Engineer: The site on this Pseudomonadota thioesterase poses a mixed chemical problem: strands where hydrophobic side chains lie among acids and lysines, with helical leucines nearby. A nanobody has to cover the greasy parts while accommodating the charges.

The target sequence is MKFSLPQKKVFLHSSNITVNWGDMDALGHVNNTMYFRYMETARVNWLNSLGIKLGENNQSFIIVNAFCEFLAPLTYPQTLEIKTFISKMGNTSIDISHDLEIEDQDQKPNLIANGFVTCVWFDFKENKSASLPTVLTDLFRNLK

The starting nanobody, numbered sequentially rather than by an antibody scheme, is EVQLVESGGGLVQAGGSLRLSCVASGITVSDSQLAWYRQPPGNERDWVATIVESLEVYADSVKGRFTVSRDNAKNTLYLQMNSLEPEDTATYYCWDYLSRIWGQGTLVTVSS

Structure prediction before any mutation:
């Protein structure tokens, strides 16, 4: 199955993430698995900005899929901007996209990767999906 | 051709207020996803706020102090900045997601 990034997405948050020297592999570039860690950090930063504490009341997002398209290599030292978008919201799930960018010498952003994840709000005590936090549903009510 | 022109920057004392404007051409502000960014002297460009449809979102550092808005009749994006701090000193840019075009920027200097 060929994965396609969503055509329509809404830009909601941006985080600057510092690349660490230890994130590089033996080839001198950031290991591809670290891109998923950077995107996770950006999602956590976004959720924190909304007052959503993962794990509070035995509830948190779980990831049901993740995708990353690697467009250019990344090296230390670098600051990475990760833009966070949504493209779809259900009762218990949300589709989140990321653009991973670095700024070149001409202050033009260069897209070095993009990503996609579907997150499900999950109640670990009841062991089932649960309705999204109201701060998210309220925020998304103002969209379209 | 998309153009974004920022204005309204200047020198202001800490605790003061300032309103920035970004006049757009080549796009319709009401149909666009627009953002404010800022670049402090000697530092990287930081995201400040986004406006899309009726939704406004803000970076943590400016929440409660800055308000983004727009006037669709004037095709203009605004940033109202209140309770300014010296750390808000930066060149402020507006940005259009779809075209990926920046404005030229307007300098805000907050003195202590």
């Amino acid at each position: 199955m060929k994965f396609s990034l969503p055509q329509k997405k809404v830009f909601l948050h941006s985080s600057n993430i510092t690349v660490n020297w230890g994130d590089m592999d033996a080839l001198g570039h950031v290991n591809n698995t670290m891109y998923f860690r950077y995107m996770e950090t950006a999602r956590v930063n976004w959720l924190n900005s909304l007052g959503i504490k993962l794990g509070e009341n035995n509830q948190s997002f779980i990831i049901v899929n993740a995708f990353c398209e690697f467009l250019a290599p990344l090296t230390y030292p670098q600051t990475l901007e990760i833009k966070t978008f949504i493209s779809k919201m259900g009762n218990t799930s949300i589709d989140i996209s990321h653009d991973l960018e670095i700024e070149d010498q001409d202050q033009k952003p260069n897209l070095i990767a993009n990503g996609f994840v579907t997150c499900v709000w999950f109640d670990f005590k009841e062991n089932k999906s649960a309705s999204l936090p109201t701060v998210l549903t309220d925020l998304f009510r103002n969209l379209k | 051709e998309v153009q974004l022109v920022e204005s309204g920057g200047g020198l202001v004392q800490a605790g003061g207020s300032l309103r920035l404007s970004c006049v757009a051409s080549g796009i319709t502000v009401s149909d666009s996803q627009l953002a404010w960014y800022r670049q402090p002297p000697g530092n990287e460009r930081d995201w400040v706020a986004t406006i899309v449809e009726s939704l406004e979102v803000y970076a943590d550092s400016v929440k409660g102090r800055f308000t983004v808005s727009r006037d669709n009749a004037k095709n203009t994006l605004y940033l109202q900045m209140n309770s300014l701090e010296p750390e808000d000193t930066a060149t402020y840019y507006c940005w259009d997601y779809l075209s990926r075009i920046w404005g030229q920027g307007t300098l805000v200097t907050v003195s202590s």

How does it sit?

Analyst: All structures and outcomes here are computed predictions, with nothing measured in a lab. Binder Q33 hydrogen-bonds to the backbone of target K9 and F11, while binder W47, T50 and W95 lie against the F11 side chain. CDR2 reaches the target's C-terminal end, and binder R45 and R100 pair with target acids.

Engineer: How does L55K, in CDR2, alter recognition of the target?

Analyst: Predicted recognition worsens sharply. Binder L55 rests against target L139 and L143, and with lysine no reliable binding mode emerges. A charge is probably costly to bury between those leucines. The starting design remains the running best.

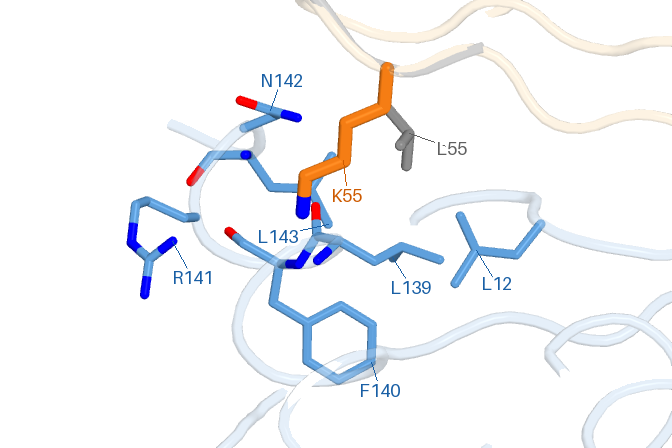
L55K laid onto the earlier pose near target L139 and L143, with the old side chain gray, the new one orange and target residues blue. Dashes in these pictures mark polar contacts in a single prediction; the description keeps to bonds found in a majority of the models.

Engineer: Does the L98D mutant bind less or more avidly than the running best?

Analyst: More avidly, by prediction, so L98D is carried forward. Neither residue at this CDR3 position touches the target consistently, and binder Q33 loses its contact with target V10. The contacts don't explain the gain.

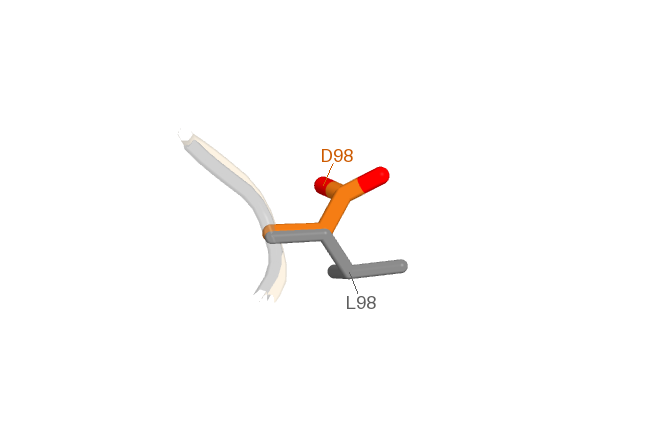
L98D, with no target residue close enough to be drawn.

Engineer: What is the expected affinity change for A35D/S54L?

Analyst: A large predicted decrease, with no dependable pose. Binder A35 in CDR1 only grazes target F11, and binder S54 in CDR2 grazes target N142. An acid beside the F11 ring could be hard to hydrate, but the two edits cannot be separated.

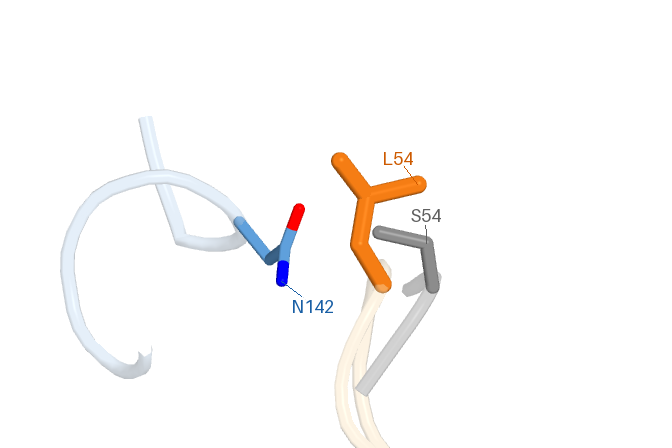
S54L laid onto the earlier pose beside target N142.

Engineer: Is the binder improved by V57I/Y97W?

Analyst: It appears not; modelled binding is far worse. Binder V57 in CDR2 sits against target L12, and binder Y97 in CDR3 against target F85. Both edits add bulk at existing contacts, and the mutant finds no convincing placement. Crowding at either position is plausible.

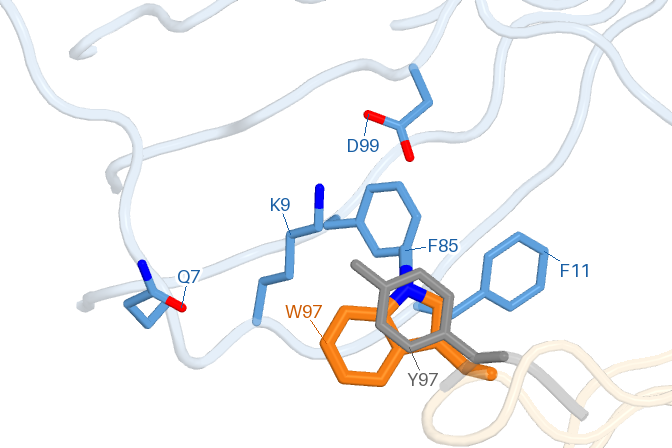
Y97W near target K9, F11 and F85.

Engineer: In short, what is the expected effect of A35I/Y97F on binding?

Analyst: It is expected to diminish binding greatly. Binder I35 now presses on target F11, and F97 touches target K9 as well as F85. CDR2 gains contacts at the target's tail, but binder R100 loses its salt bridge to target D99, and binder W47 and V52 leave target L12 and V10. Filling the space beside F11 may disturb the surrounding fit, though losing the tyrosine hydroxyl could also matter.

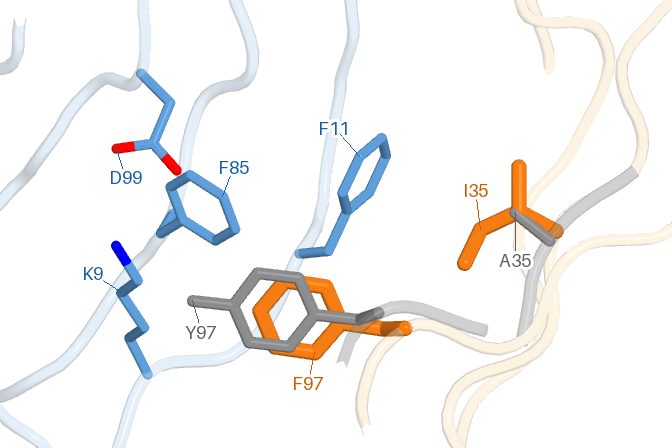
Y97F and A35I with target K9, F11, F85 and D99.

Engineer: What does E53D/V57T, both in CDR2, do to recognition?

Analyst: Predicted recognition improves, and both edits join L98D in the running best. Binder E53 only brushed the target's tail, whereas the shorter D53 lies against target L143 and K144 and hydrogen-bonds to the K144 backbone. Threonine keeps valine's shape and its contact with target L12, while adding a hydrogen bond to that residue's backbone. Binder S54 also gains a main-chain hydrogen bond with target N142. Either edit could be responsible.

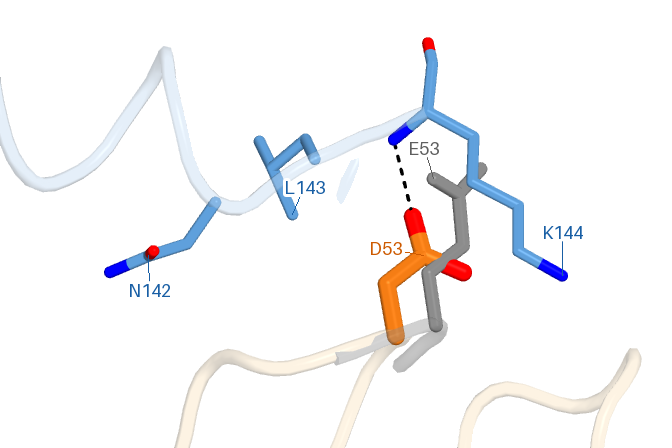
E53D beside target N142, L143 and K144.

Engineer: Is the L55F mutant a more or less avid binder than the running best?

Analyst: Less avid, in the prediction. The ring keeps target L139 and L143 and reaches F140, but binder D53 lets go of target K144, and binder S54 loses its main-chain bond to target N142. The larger side chain probably nudges the loop away from the tail. Leucine stays.

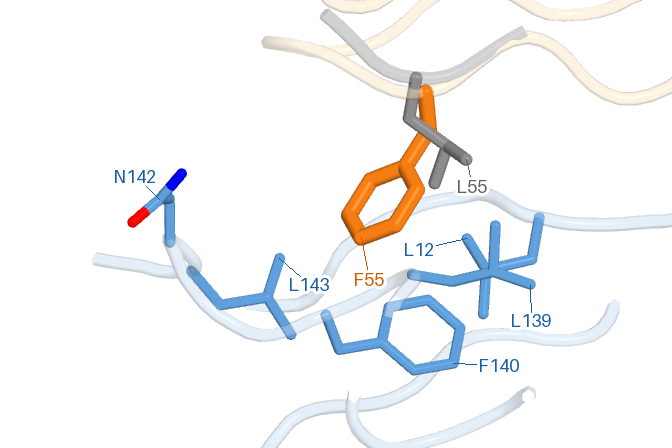
L55F among target L139, F140 and L143.

Engineer: What affinity change is expected for D53P?

Analyst: None to speak of is predicted, so D53 stays. Proline gives up the aspartate's contacts with target L143 and K144, and binder S54 again loses its bond to target N142. These tail contacts therefore seem dispensable, unless proline compensates by stiffening the loop. It also suggests that losing them is not the whole explanation for L55F.

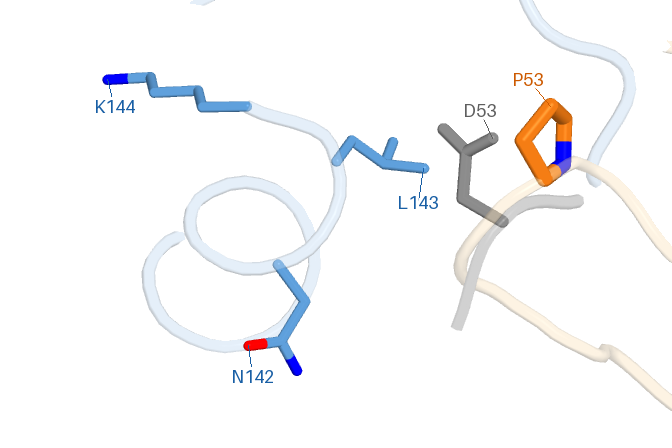
D53P near target N142, L143 and K144.

Engineer: Does L55I/Y97M improve the binder?

Analyst: It appears not; predicted binding hardly changes. Binder I55 covers target L139 and L143 as leucine does, and M97 keeps target F85 while reaching K9. A few neighbouring CDR2 contacts with the tail drop out. Position 55 seems content with a leucine-sized aliphatic group, and 97 apparently needs no ring. Neither edit is kept.

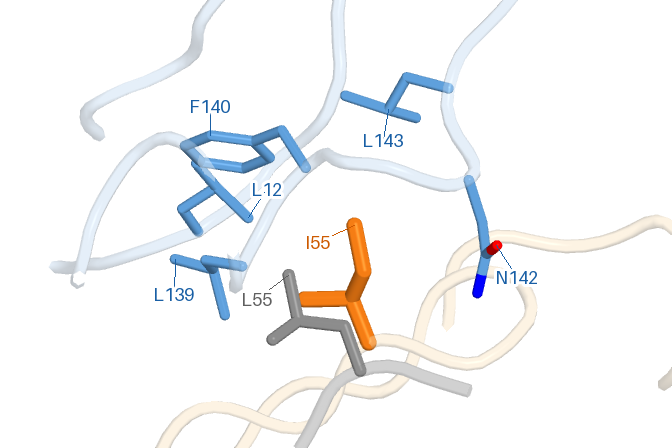
L55I near target L12, L139 and L143.

Engineer: Briefly, how should D31W/Y97W affect binding?

Analyst: It is expected to weaken binding severely. Binder D31 in CDR1 has no lasting target contact, Y97 leans on target F85, and with both tryptophans no trustworthy complex forms. This is the second such result involving W97, which hints that it is too bulky here, although both times it comes with another edit.

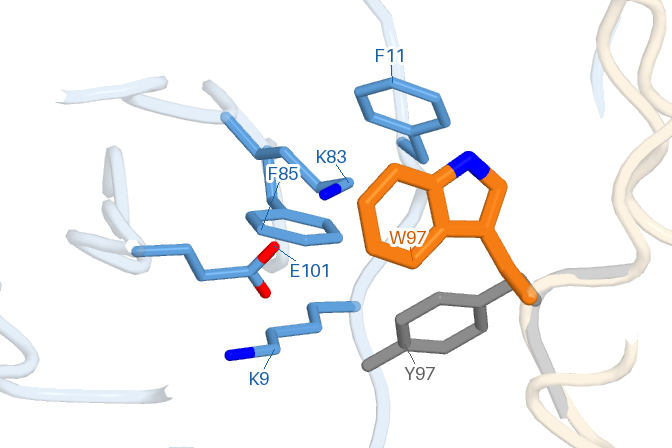
Y97W laid onto the earlier pose near target F11, K83 and F85.

Engineer: How does recognition respond to S30W/D53M?

Analyst: Recognition worsens in the model. Binder S30 in CDR1 skims target K144, and W30 finds no stable contact. Binder M53 merely brushes target L143, giving up the hydrogen bond to K144. Since proline loses that bond without penalty, the cost may lie in the added hydrophobic bulk, which gains no real partner at either position.

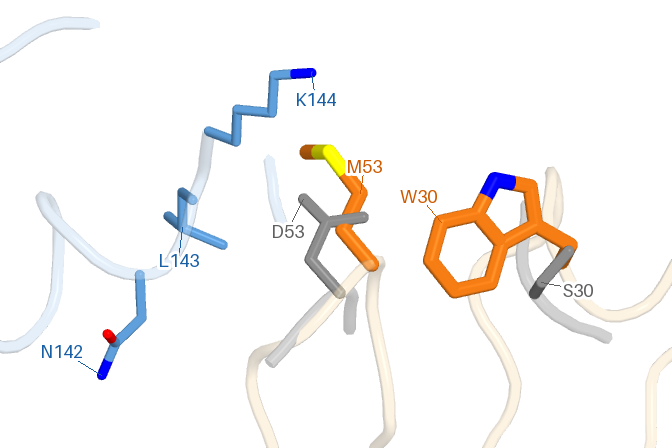
D53M and S30W near target N142, L143 and K144.

Engineer: Does T50Y/S54R bind more or less avidly than the running best?

Analyst: Far less avidly, as computed. In CDR2, Y50 keeps threonine's contact with target F11 and adds a hydrogen bond to its backbone, but binder W95 loses its contact with F11. Binder R54 scarcely reaches target N142, and the main-chain bond there is gone. The tyrosine may crowd the residues around F11, though the arginine could share the blame.

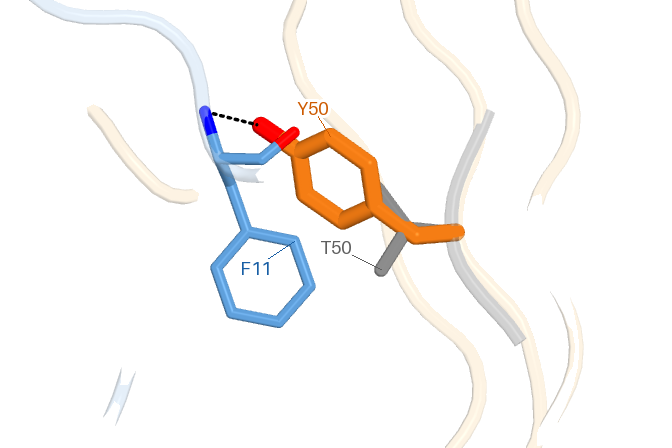
T50Y beside target F11.

Engineer: What is the expected change in affinity for Q33M/W95L?

Analyst: A large decrease is predicted, and the nanobody shifts on the target. In CDR1, M33 touches target V10 but cannot replace glutamine's hydrogen bonds to the K9 and F11 backbone. In CDR3, W95 covers target F11 and K83, whereas L95 only just reaches K83. The mutant sheds a polar anchor and a broad contact together, and either loss could unseat it.

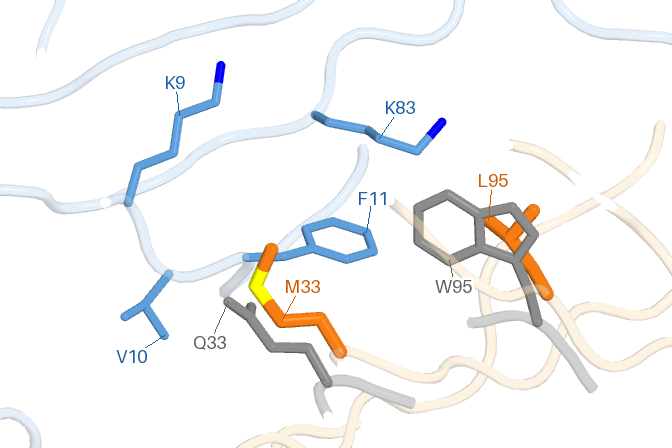
Q33M and W95L with target K9, V10, F11 and K83.

Engineer: Is S30L/Q33V an improvement?

Analyst: It appears not; predicted binding falls steeply, and no credible pose remains. Binder S30 has only its glancing contact with target K144 to lose, but valine at 33 lacks the amide that binds the backbone of target K9 and F11. Both mutants without Q33 fare very poorly, which points to that amide without isolating it.

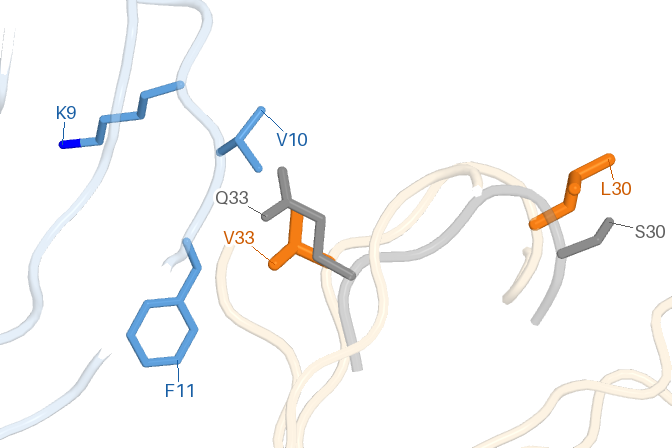
Q33V and S30L with target K9, V10 and F11.

Engineer: What effect is expected from Y97H?

Analyst: It is expected to have essentially no effect. The smaller, more polar histidine rests on target F85 just as tyrosine does, so this contact seems not to need a large hydrophobic ring. The running best keeps Y97.

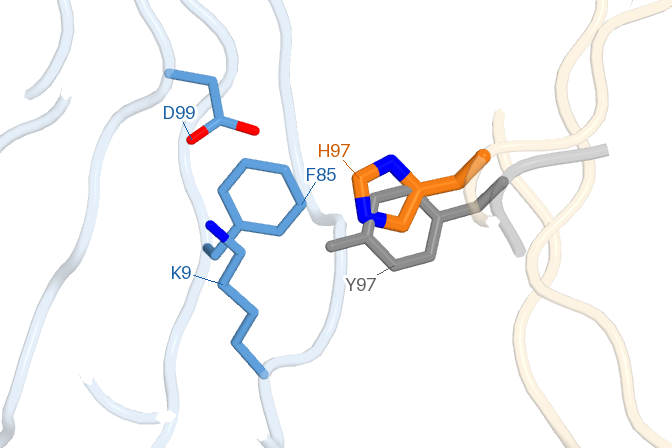
Y97H near target K9, F85 and D99.

Engineer: How does S54H alter recognition?

Analyst: Predicted recognition is about unchanged, and the edit is not kept. Binder H54 preserves the contact and main-chain hydrogen bond with target N142, a bond that needs no particular side chain. Binder W102 gains a hydrogen bond to the backbone of target Q107, while D53 loosens against target K144. Size alone at 54 is thus unlikely to explain the leucine and arginine mutants.

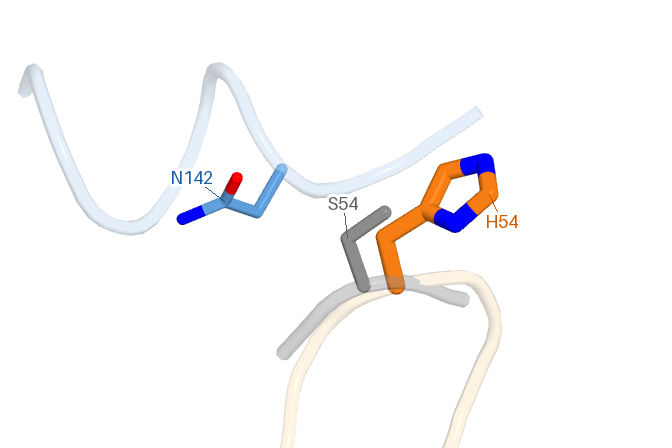
S54H beside target N142.

Engineer: Does the S54G/Y97E mutant bind less or more avidly?

Analyst: More avidly, according to the prediction, and both edits are kept. Binder E97 retains target F85, adds contact with F11 and K83, and forms a salt bridge with K83, despite the nearby target acids D99 and E101. Binder W95 trades target F11 for P109, and R100 hydrogen-bonds to the P109 backbone. Meanwhile G54 releases target N142, and binder D53 releases target K144. The salt bridge is an attractive explanation, but glycine's flexibility may contribute too.

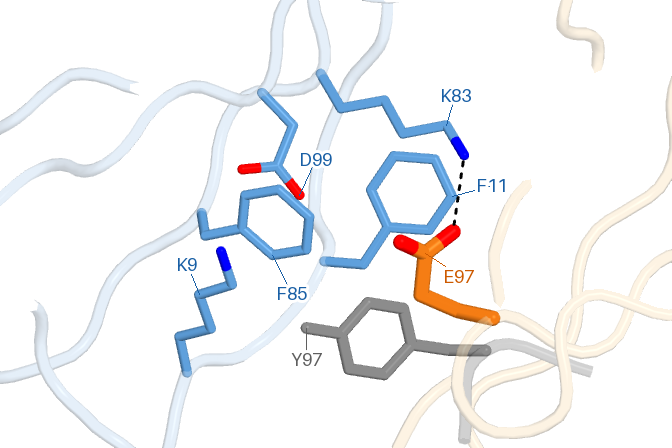
Y97E among target F11, K83, F85 and D99.

Engineer: Which design is best overall?

Analyst: That last mutant, carrying E53D/S54G/V57T/Y97E/L98D. It is predicted to bind far better than the start, with a confidently modelled interface.

Its sequence is EVQLVESGGGLVQAGGSLRLSCVASGITVSDSQLAWYRQPPGNERDWVATIVDGLETYADSVKGRFTVSRDNAKNTLYLQMNSLEPEDTATYYCWDEDSRIWGQGTLVTVSS

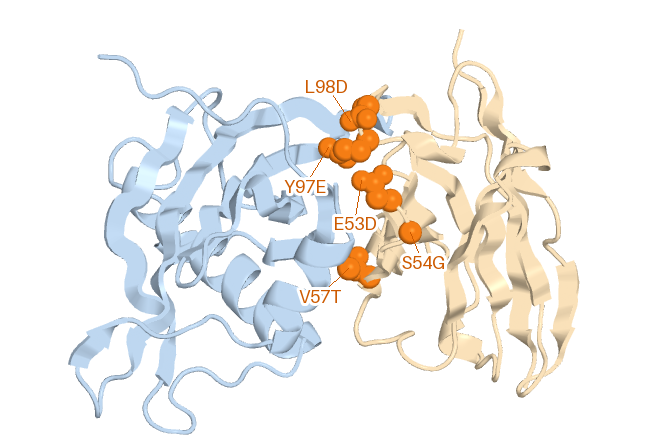
The whole final complex, with the target pale blue, the binder pale orange and side chains that differ from the start as orange spheres.

Engineer: So what does this target want from a binder?

Analyst: The predictions favor polar partners for the exposed backbone of target K9, F11 and L12, supplied by binder Q33 and T57. They favor binder W47 and T50 against target F11, V52 against target V10, and a leucine-sized aliphatic side chain at binder 55 against target L139 and L143. In CDR3, the best design keeps W95, places glutamate at 97 opposite target K83, and pairs R100 with target E101. It also has aspartate at 98, for reasons the contacts leave open. Framework residues Y37, R45 and D46 meet target E81, E103 and N16 throughout, but are never varied.

The clearest things to avoid are lysine or phenylalanine at binder 55. On the weaker evidence of paired edits, the predictions also disfavor replacing Q33 with a hydrophobic residue, shrinking W95, enlarging 35 or 50 beside target F11, and putting tryptophan at 97. Contacts with target N142 and K144 look optional, and added hydrophobic contact does not by itself bring better predicted binding.